An arginine on a loop stands out at the edge of an otherwise largely helical site on our target, an OsmC family peroxiredoxin from Acidobacteriota. The binder is an antibody Fv.

Target sequence: MSEEHRFTVASSWDPRERQGELRNGDGSFAAPFSGAPSLGGRKGVVNPEELLLSALEACFVQTWAIFLAKLRVPIESPVLEGRCELEKDPAGGYRFSSFELFPHVPKALLDERAEDVEKTLELAERYCIVSKALRGEGRTITVTPVPV

Starting design: VH: EVQLQESGPSLVKPSQTLSLTCSVTGDSISSGVWSWIRKFPGNKLEYMGYIEGNGPIYYHPSLKSRISITRDTSKNQYYLQLNSVTTEDTATYYCARGIEDYWGQGTSVTVSS VL: DIVLTQSPATLSVTPGDSVSLSCRASQSIEEDLHWYQQKSHESPRLLIKYASDRNSGIPSRFSGSGSGTDFTLSINSVETEDFGMYFCQQDDIYSTTFGGGTKLEIK

The two are predicted to dock like this:
Amino acid sequence: MSEEHRFTVASSWDPRERQGELRNGDGSFAAPFSGAPSLGGRKGVVNPEELLLSALEACFVQTWAIFLAKLRVPIESPVLEGRCELEKDPAGGYRFSSFELFPHVPKALLDERAEDVEKTLELAERYCIVSKALRGEGRTITVTPVPV
Amino acid sequence: EVQLQESGPSLVKPSQTLSLTCSVTGDSISSGVWSWIRKFPGNKLEYMGYIEGNGPIYYHPSLKSRISITRDTSKNQYYLQLNSVTTEDTATYYCARGIEDYWGQGTSVTVSS
Amino acid sequence: DIVLTQSPATLSVTPGDSVSLSCRASQSIEEDLHWYQQKSHESPRLLIKYASDRNSGIPSRFSGSGSGTDFTLSINSVETEDFGMYFCQQDDIYSTTFGGGTKLEIK
């Protein structure tokens, strides 16, 4: 195993503004954030639910690109949309209940190469590290291709 | 039909750099996966690394300090460089399209003084 | 690292026999395993991908089965052109390895 699989992020919070800032170790990522507006946070900045969904999106679409290339499915610039939902947590507050991913697949490929497309999506989900971390009791991750 | 052809020296001295070219016809290397694989005396196969067309490059961890794979899509060629070779690098070198459904003929490389 | 163990190392048969070649993975790889044939003085040829999917142009006498850790390549009624080496390969974006091979030879 490579010894360089460590990642760091730092955050700060300003209670007056109800807003914080995230920053990764090498400075390539920095973003303001707040809670979701539906949960009392500020509009116009990213929230933790969207950050987690974004991690899933980025991981899945990169992994999917690898298998599109390996199986020679001709989607050169793969596009993925996603959705996540919360539910009330019996222990209090909210928890994630589902993650849904919607890869865009040209209709011709769905008609002519359905098995290959499905295989690329299965492999993407299997090798997506974030998907593995999010899978657990009561949570679902589904992948539904969307014809384009 | 897709064809791959390896070219380069058949004899390389220890401590030198082995440089090989894979020339591809019948398909574009700008998409798909394109790999280098070698077969040692005794029939042992080793996957050396690959390029996703315009994307990232993967190297086998045991070779990472010595290997470089590059491409020139305008020539439809990709390249292997292996630095600081020893006699243990003597092998037949193949280029292949992944999942390795098309292979070159292979080029025999001997590392000897 | 995942180790693929192929058995037997050598299998001697008469044309017309049916045979099975084994590949065992040191940990589960689900169905992410491919089979190759390599005849003397030729490049490898992909036979089976993802444990059971026959590659285009491969005769139907070749079939693959298995998942998890135990995989089998079957050749129904071996023909004279089938003699040579057979390799399994585990295909993973983080690690890709080959088995040590099985030699199929005429008895």
């Amino acid at each position: 195993m490579s010894e360089e699989h460590r990642f760091t992020v730092a955050s700060s919070w300003d209670p007056r503004e109800r807003q914080g800032e995230l920053r990764n170790g090498d400075g390539s990522f920095a973003a303001p954030f707040s809670g979701a507006p539906s949960l009392g946070g500020r509009k116009g900045v990213v929230n933790p639910e969207e950050l987690l969904l974004s991690a899933l999106e980025a991981c899945f679409v990169q992994t999917w690109a690898i298998f599109l290339a390996k199986l020679r499915v001709p989607i050169e610039s793969p596009v993925l949309e996603g959705r996540c939902e919360l539910e009330k947590d019996p222990a209090g507050g909210y928890r994630f209940s589902s993650f849904e991913l919607f890869p865009h697949v040209p209709k011709a490929l769905l008609d002519e190469r359905a098995e290959d497309v499905e295989k690329t999506l299965e492999l993407a989900e299997r090798y997506c590290i974030v998907s593995k971390a999010l899978r657990g009791e009561g949570r679902t991750i589904t992948v539904t291709p969307v014809p384009v | 039909e897709v064809q791959l052809q390896e070219s380069g020296p058949s004899l390389v001295k220890p401590s030198q750099t082995l440089s090989l070219t894979c020339s591809v016809t019948g398909d574009s290397i700008s998409s798909g996966v394109w790999s280098w694989i070698r077969k040692f005396p005794g029939n042992k196969l080793e996957y050396m690394g690959y390029i996703e067309g315009n994307g990232p490059i993967y190297y086998h961890p045991s070779l990472k300090s010595r290997i470089s794979i590059t491409r020139d899509t305008s020539k439809n060629q990709y390249y292997l460089q292996l630095n600081s070779v020893t006699t243990e690098d003597t092998a037949t070198y193949y280029c292949a399209r992944g999942i390795e459904d098309y292979w070159g003929q292979g080029t025999s490389v001997t590392v000897s003084s | 690292d995942i180790v693929l163990t192929q058995s037997p190392a050598t299998l001697s048969v008469t044309p017309g026999d049916s045979v099975s070649l084994s590949c065992r993975a040191s940990q589960s790889i689900e169905e992410d395993l491919h089979w190759y044939q390599q005849k003397s003085h030729e490049s490898p040829r992909l036979l089976i991908k993802y444990a059971s999917d026959r590659n285009s142009g491969i005769p139907s006498r070749f079939s693959g089965s298995g998942s998890g850790t135990d995989f089998t390549l079957s050749i129904n009624s071996v023909e004279t052109e089938d003699f040579g080496m057979y390799f399994c390969q585990q295909d993973d974006i983080y690690s890709t390895t080959f088995g040590g091979g099985t030699k199929l030879e005429i008895k």

Every structure and outcome here reflects a prediction model's reading of the interface, not an experiment. Binder residues carry H: or L: for the heavy or light chain, and target residues have no prefix. Numbering is sequential along each chain, not an antibody scheme.

At the start, that loop arginine, Arg72, lies against H:Arg97. H:Val33 rests on Ala69 and Lys70, and L:Ile93 covers Ile66 and Phe67. Acidic residues in CDR-L1 pair with Arg126, while L:Asp91 pairs with Lys70.

The first variant carries H:Ile29→Val and L:Asn55→His, at positions with no lasting target contact. Per the model, binding moves neither up nor down to any clear extent, so the starting design remains the running best. Neither new residue engages the target, which probably explains the tie.

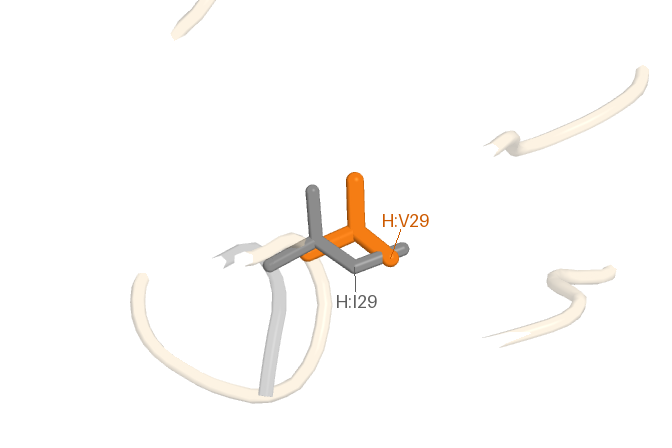
H:Ile29→Val, with the old side chain gray and the new one orange; target residues, blue in close-ups, are too distant to appear here. Dashes in these pictures mark polar contacts in a single prediction; the description keeps to bonds found in a majority of the models.

Next come H:Glu52→Tyr, L:Asp53→Thr and L:Ile93→Leu. The glutamate touches Ile66, the aspartate has no steady partner, and the isoleucine touches Ile66 and Phe67. The predicted association improves, and all three mutations are carried forward. H:Tyr52 spreads over Ala65, Ile66 and Ala69, L:Leu93 additionally reaches Tyr127, and L:Thr53 stays free. Nearby, H:Tyr50 meets Lys70 and H:Ile57 meets Ile66. An aromatic ring plausibly suits this nonpolar patch better than a carboxylate, though the credit cannot be divided.

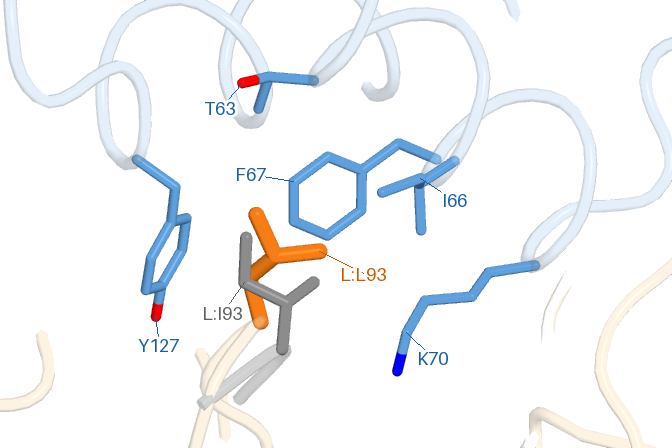
L:Ile93→Leu beside Ile66, Phe67 and Tyr127.

Now consider L:Glu30→Arg, L:Glu31→Tyr and L:Tyr50→Glu. L:Glu30 leans on Arg126, L:Glu31 forms salt bridges with Lys119 and Arg126, and L:Tyr50 lies against Leu71, Lys119 and Leu123. This binder is predicted to underperform the running best by a wide margin. The model cannot place it reliably, so there are no new contacts to read. Likely causes are the loss of acids facing a basic patch and the arrival of a charge among leucines.

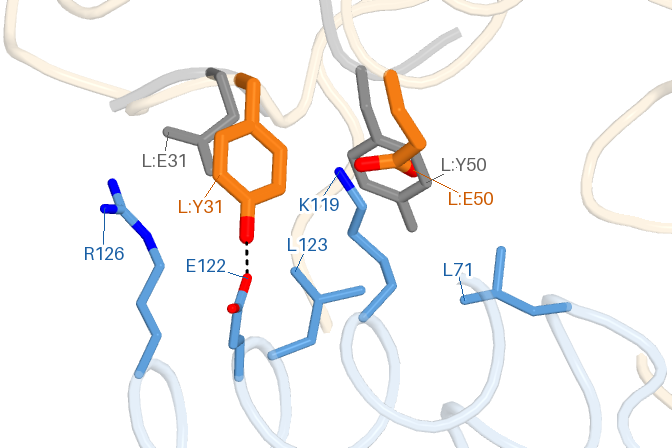
L:Tyr50→Glu and L:Glu31→Tyr with Leu71, Lys119, Leu123 and Arg126.

H:Tyr52→Arg and L:Glu31→Met replace the ring on Ala65, Ile66 and Ala69 and the acid bridging Lys119 and Arg126. Summed up briefly, the prediction is far worse. No trustworthy arrangement of the complex emerges. Arginine may fit the nonpolar patch poorly, and methionine cannot make salt bridges.

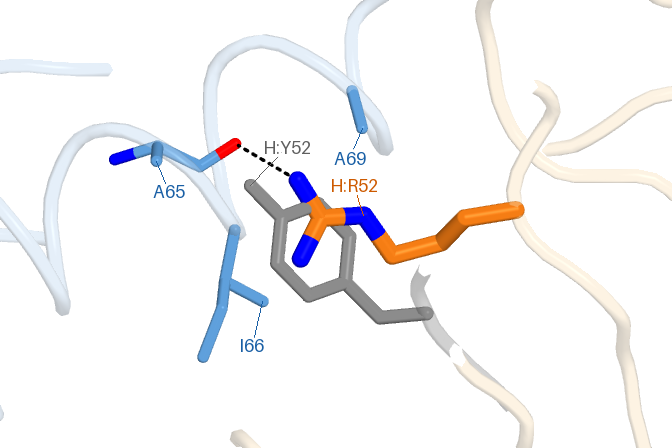
H:Tyr52→Arg beside Ala65, Ile66 and Ala69.

Another variant combines H:Asp101→Leu, L:Tyr50→Arg and L:Leu93→Ile. The aspartate pairs with Arg72, the tyrosine covers Leu71, Lys119 and Leu123, and the leucine touches Ile66, Phe67 and Tyr127. Set against the running best, its computed binding is judged much worse. Its position on the target is uncertain. Since the starting design accommodates L:Ile93, suspicion falls on the lost salt bridge and on an arginine placed near Lys119.

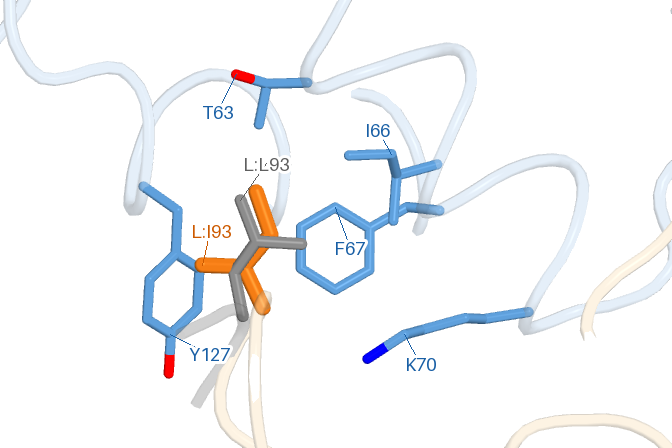
L:Leu93→Ile beside Ile66, Phe67 and Tyr127.

H:Tyr52→Phe takes the hydroxyl off the ring covering Ala65, Ile66 and Ala69, while H:Arg97→Ser removes a positive side chain pressed against Arg72. Against the target, the pair makes for a worse predicted binder. H:Ser97 hydrogen-bonds to Arg72 but does not pack against it, and H:Phe52 no longer reaches Ala65. H:Tyr50, H:Ile57 and L:Tyr50 also lose touch with Lys70, Ile66 and Leu71, respectively. The thinner packing may outweigh any relief of repulsion.

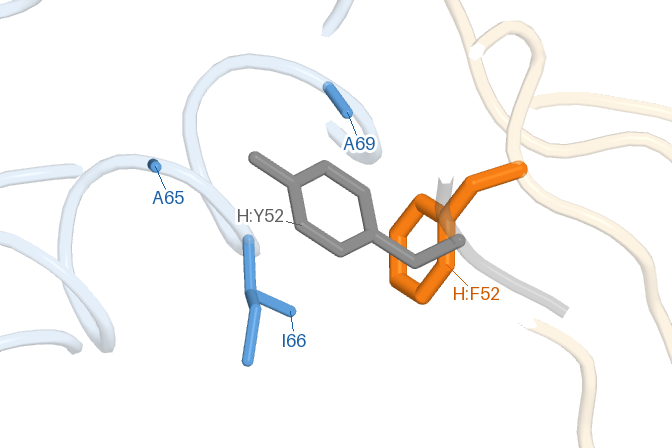
H:Tyr52→Phe beside Ala65, Ile66 and Ala69.

Take H:Ile99→Gln, L:Asp91→Ile and L:Asp92→Glu. H:Ile99 shares a backbone hydrogen bond with Lys70, L:Asp91 forms a salt bridge with that lysine, and both aspartates contact Tyr127. Per the model, binding moves downward from the running best. H:Gln99 keeps the backbone bond, the Tyr127 contacts persist, and L:Glu92 adds a backbone hydrogen bond to Lys70. The salt bridge is gone, however, and leaving the lysine without that countercharge is the likeliest cost.

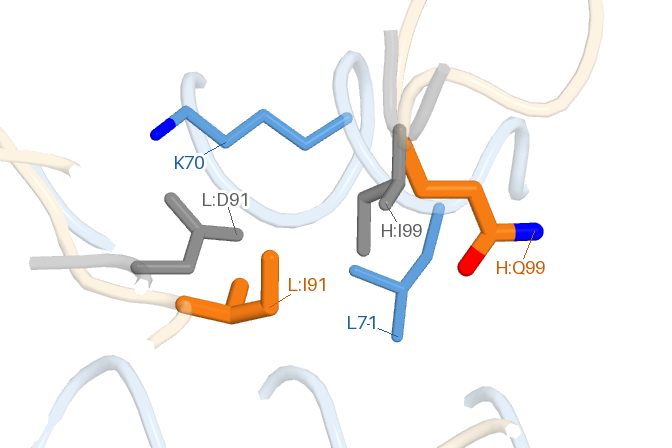
H:Ile99→Gln and L:Asp91→Ile with Lys70 and Leu71.

L:Glu31→Asp shortens the acid that bridges Lys119 and Arg126 near Glu122, and L:Thr96→Ser trims a residue with no steady target contact. The modelled association improves, making this the running best. L:Asp31 keeps the same salt bridges and the same acidic neighbour, while L:Ser96 stays off the target. Elsewhere, H:Ile99 gains packing against Lys70 and L:Leu93 lets go of Tyr127. These contacts do not clearly explain the gain.

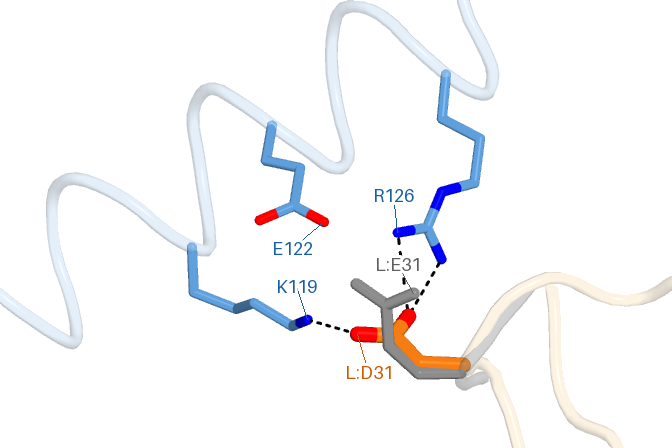
L:Glu31→Asp among Lys119, Glu122 and Arg126.

H:Arg97→Lys changes the basic residue against Arg72, and L:Asp31→Arg reverses the charge facing Lys119 and Arg126. This binder is expected to fall far short of the running best. L:Arg31 finds no stable partner. H:Lys97 still touches Arg72, which gains contact with H:Tyr102 but loses its hydrogen bond to the H:Gly98 backbone. The charge reversal is the more probable cause, since it trades salt bridges for likely repulsion.

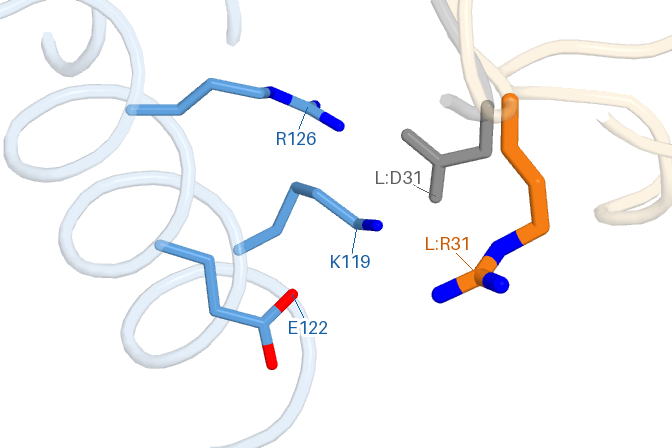
L:Asp31→Arg with Lys119, Glu122 and Arg126.

We turn to H:Ile99→Val, H:Asp101→Gln and L:Tyr50→Lys. The isoleucine contacts Lys70 and Leu71, the aspartate pairs with Arg72, and the tyrosine sits on Leu71, Lys119 and Leu123. In short, the computed verdict is much worse. The model settles on no convincing binding geometry. Losing the acid at Arg72 or charging the tyrosine's largely nonpolar seat could each be responsible.

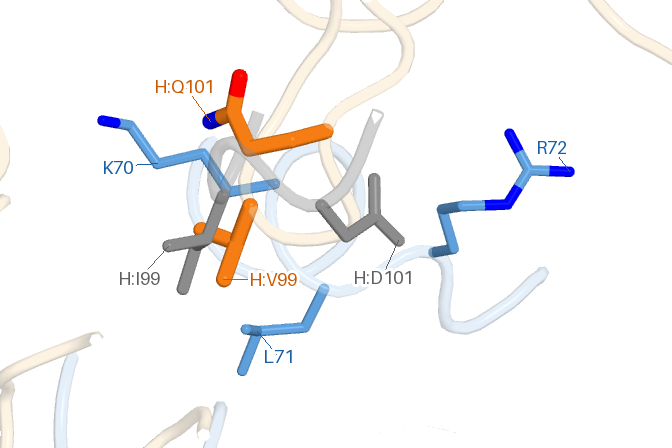
H:Ile99→Val and H:Asp101→Gln with Lys70, Leu71 and Arg72.

Among H:Gly53→Glu, L:Asp32→Pro and L:Arg54→Leu, only the aspartate starts with a steady partner, packing against Tyr127 and hydrogen-bonding to it. Compared with the running best, the variant's predicted binding is judged far worse. L:Pro32 only grazes Arg126 and Tyr127, the other new residues remain unengaged, and H:Ile99 loses its packing against Lys70. Proline cannot supply the aspartate's hydrogen bond and may also distort CDR-L1.

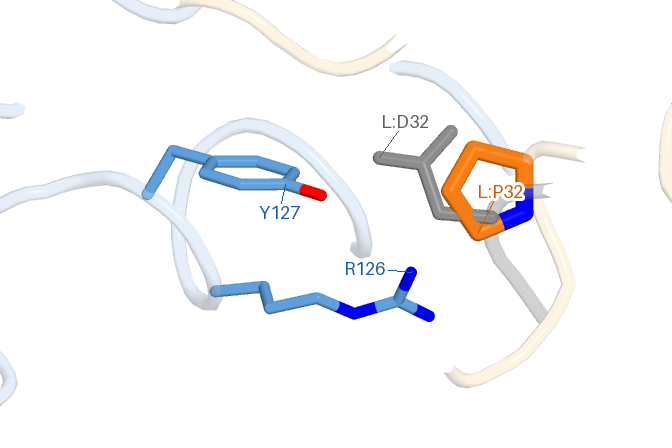
L:Asp32→Pro beside Arg126 and Tyr127.

H:Arg97→Lys, H:Asp101→Ile and L:Asp91→Ser alter the basic neighbour of Arg72, its acidic partner, and the acidic partner of Lys70. Together they make for a much poorer binder in the model. H:Lys97 keeps a positive charge near Arg72, H:Ile101 offers it only packing, and L:Ser91 gives Lys70 a neutral hydrogen bond. Such contacts seem to be inadequate substitutes for salt bridges.

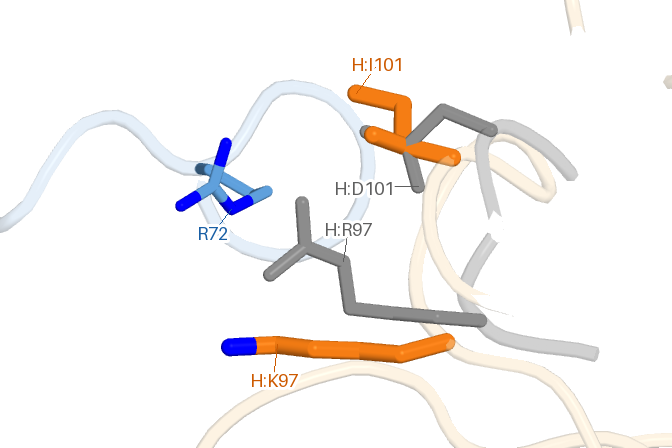
H:Arg97→Lys and H:Asp101→Ile around Arg72.

Consider H:Ile57→Leu, H:Arg97→Tyr and H:Glu100→Pro. The isoleucine touches Ile66, the arginine lies against Arg72, and the glutamate has no regular contact. Per the model, binding moves upward, and this variant becomes the running best. H:Leu57 stays on Ile66 and H:Pro100 remains free. H:Tyr97 and H:Tyr102 both pack against Arg72, and L:Lys49 gains a salt bridge with Asp116, although the contacts of H:Tyr50 with Lys70, H:Tyr52 with Ala65 and H:Gly98 with Arg72 lapse. Tyrosine plausibly helps by removing the like charge while keeping the packing, which neither serine nor lysine achieves, but its effect is not isolated.

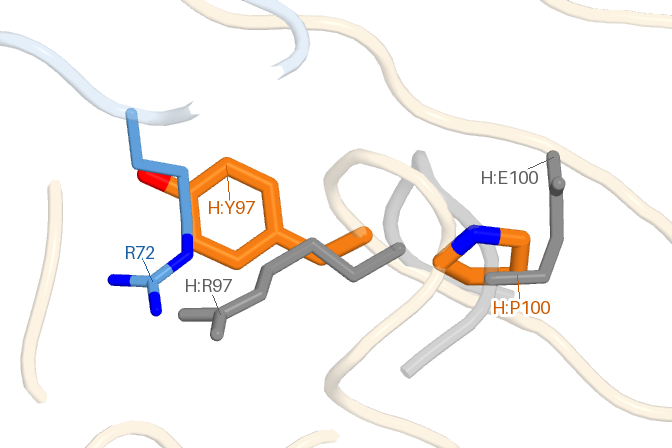
H:Arg97→Tyr and H:Glu100→Pro with Arg72.

H:Ser31→Tyr enlarges a residue that just brushes Glu76, and L:Leu93→Ile reshapes one resting on Ile66 and Phe67. The predicted association holds about level, so the running best is unchanged. H:Tyr31 packs against Ala69 and Glu76 and hydrogen-bonds to the backbone of Leu68, Ala69, Val73 and Ile75, while L:Ile93 keeps the leucine's partners. The added contacts bring no evident gain, perhaps because burying polar groups offsets them.

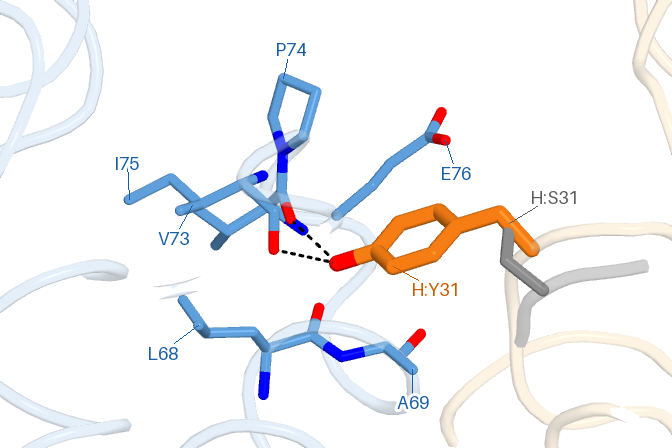
H:Ser31→Tyr beside Leu68, Ala69, Val73, Ile75 and Glu76.

The overall best is therefore the variant that introduces H:Leu57, H:Tyr97 and H:Pro100, and it inherits H:Tyr52, L:Asp31, L:Thr53, L:Leu93 and L:Ser96. It is predicted to bind far better than the start, with a confidently modelled interface.

Final design: VH: EVQLQESGPSLVKPSQTLSLTCSVTGDSISSGVWSWIRKFPGNKLEYMGYIYGNGPLYYHPSLKSRISITRDTSKNQYYLQLNSVTTEDTATYYCAYGIPDYWGQGTSVTVSS VL: DIVLTQSPATLSVTPGDSVSLSCRASQSIEDDLHWYQQKSHESPRLLIKYASTRNSGIPSRFSGSGSGTDFTLSINSVETEDFGMYFCQQDDLYSSTFGGGTKLEIK

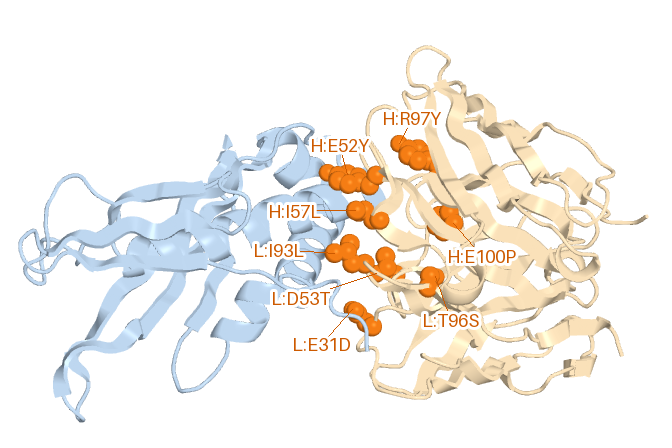
The final complex, with the target pale blue, the binder pale orange, and side chains that differ from the start as orange spheres.

What does this target want? The predictions favor acids opposite its basic residues: L:Glu30, L:Asp31 and L:Asp32 around Arg126, with L:Asp31 also reaching Lys119, then L:Asp91 at Lys70 and H:Asp101 at Arg72. Beside Arg72, they favor a neutral aromatic side chain, H:Tyr97. The nonpolar helical surfaces are best served by rings and aliphatic groups: H:Tyr52, H:Leu57 and leucine or isoleucine at L:93 around Ile66, and L:Tyr50 over Leu71 and Leu123.

Because the mutations come in groups, each single-position rule is an inference. With that caution, the predictions favor designs that avoid neutralizing or reversing those acids, placing a charge at H:52 or L:50, or putting proline at L:32.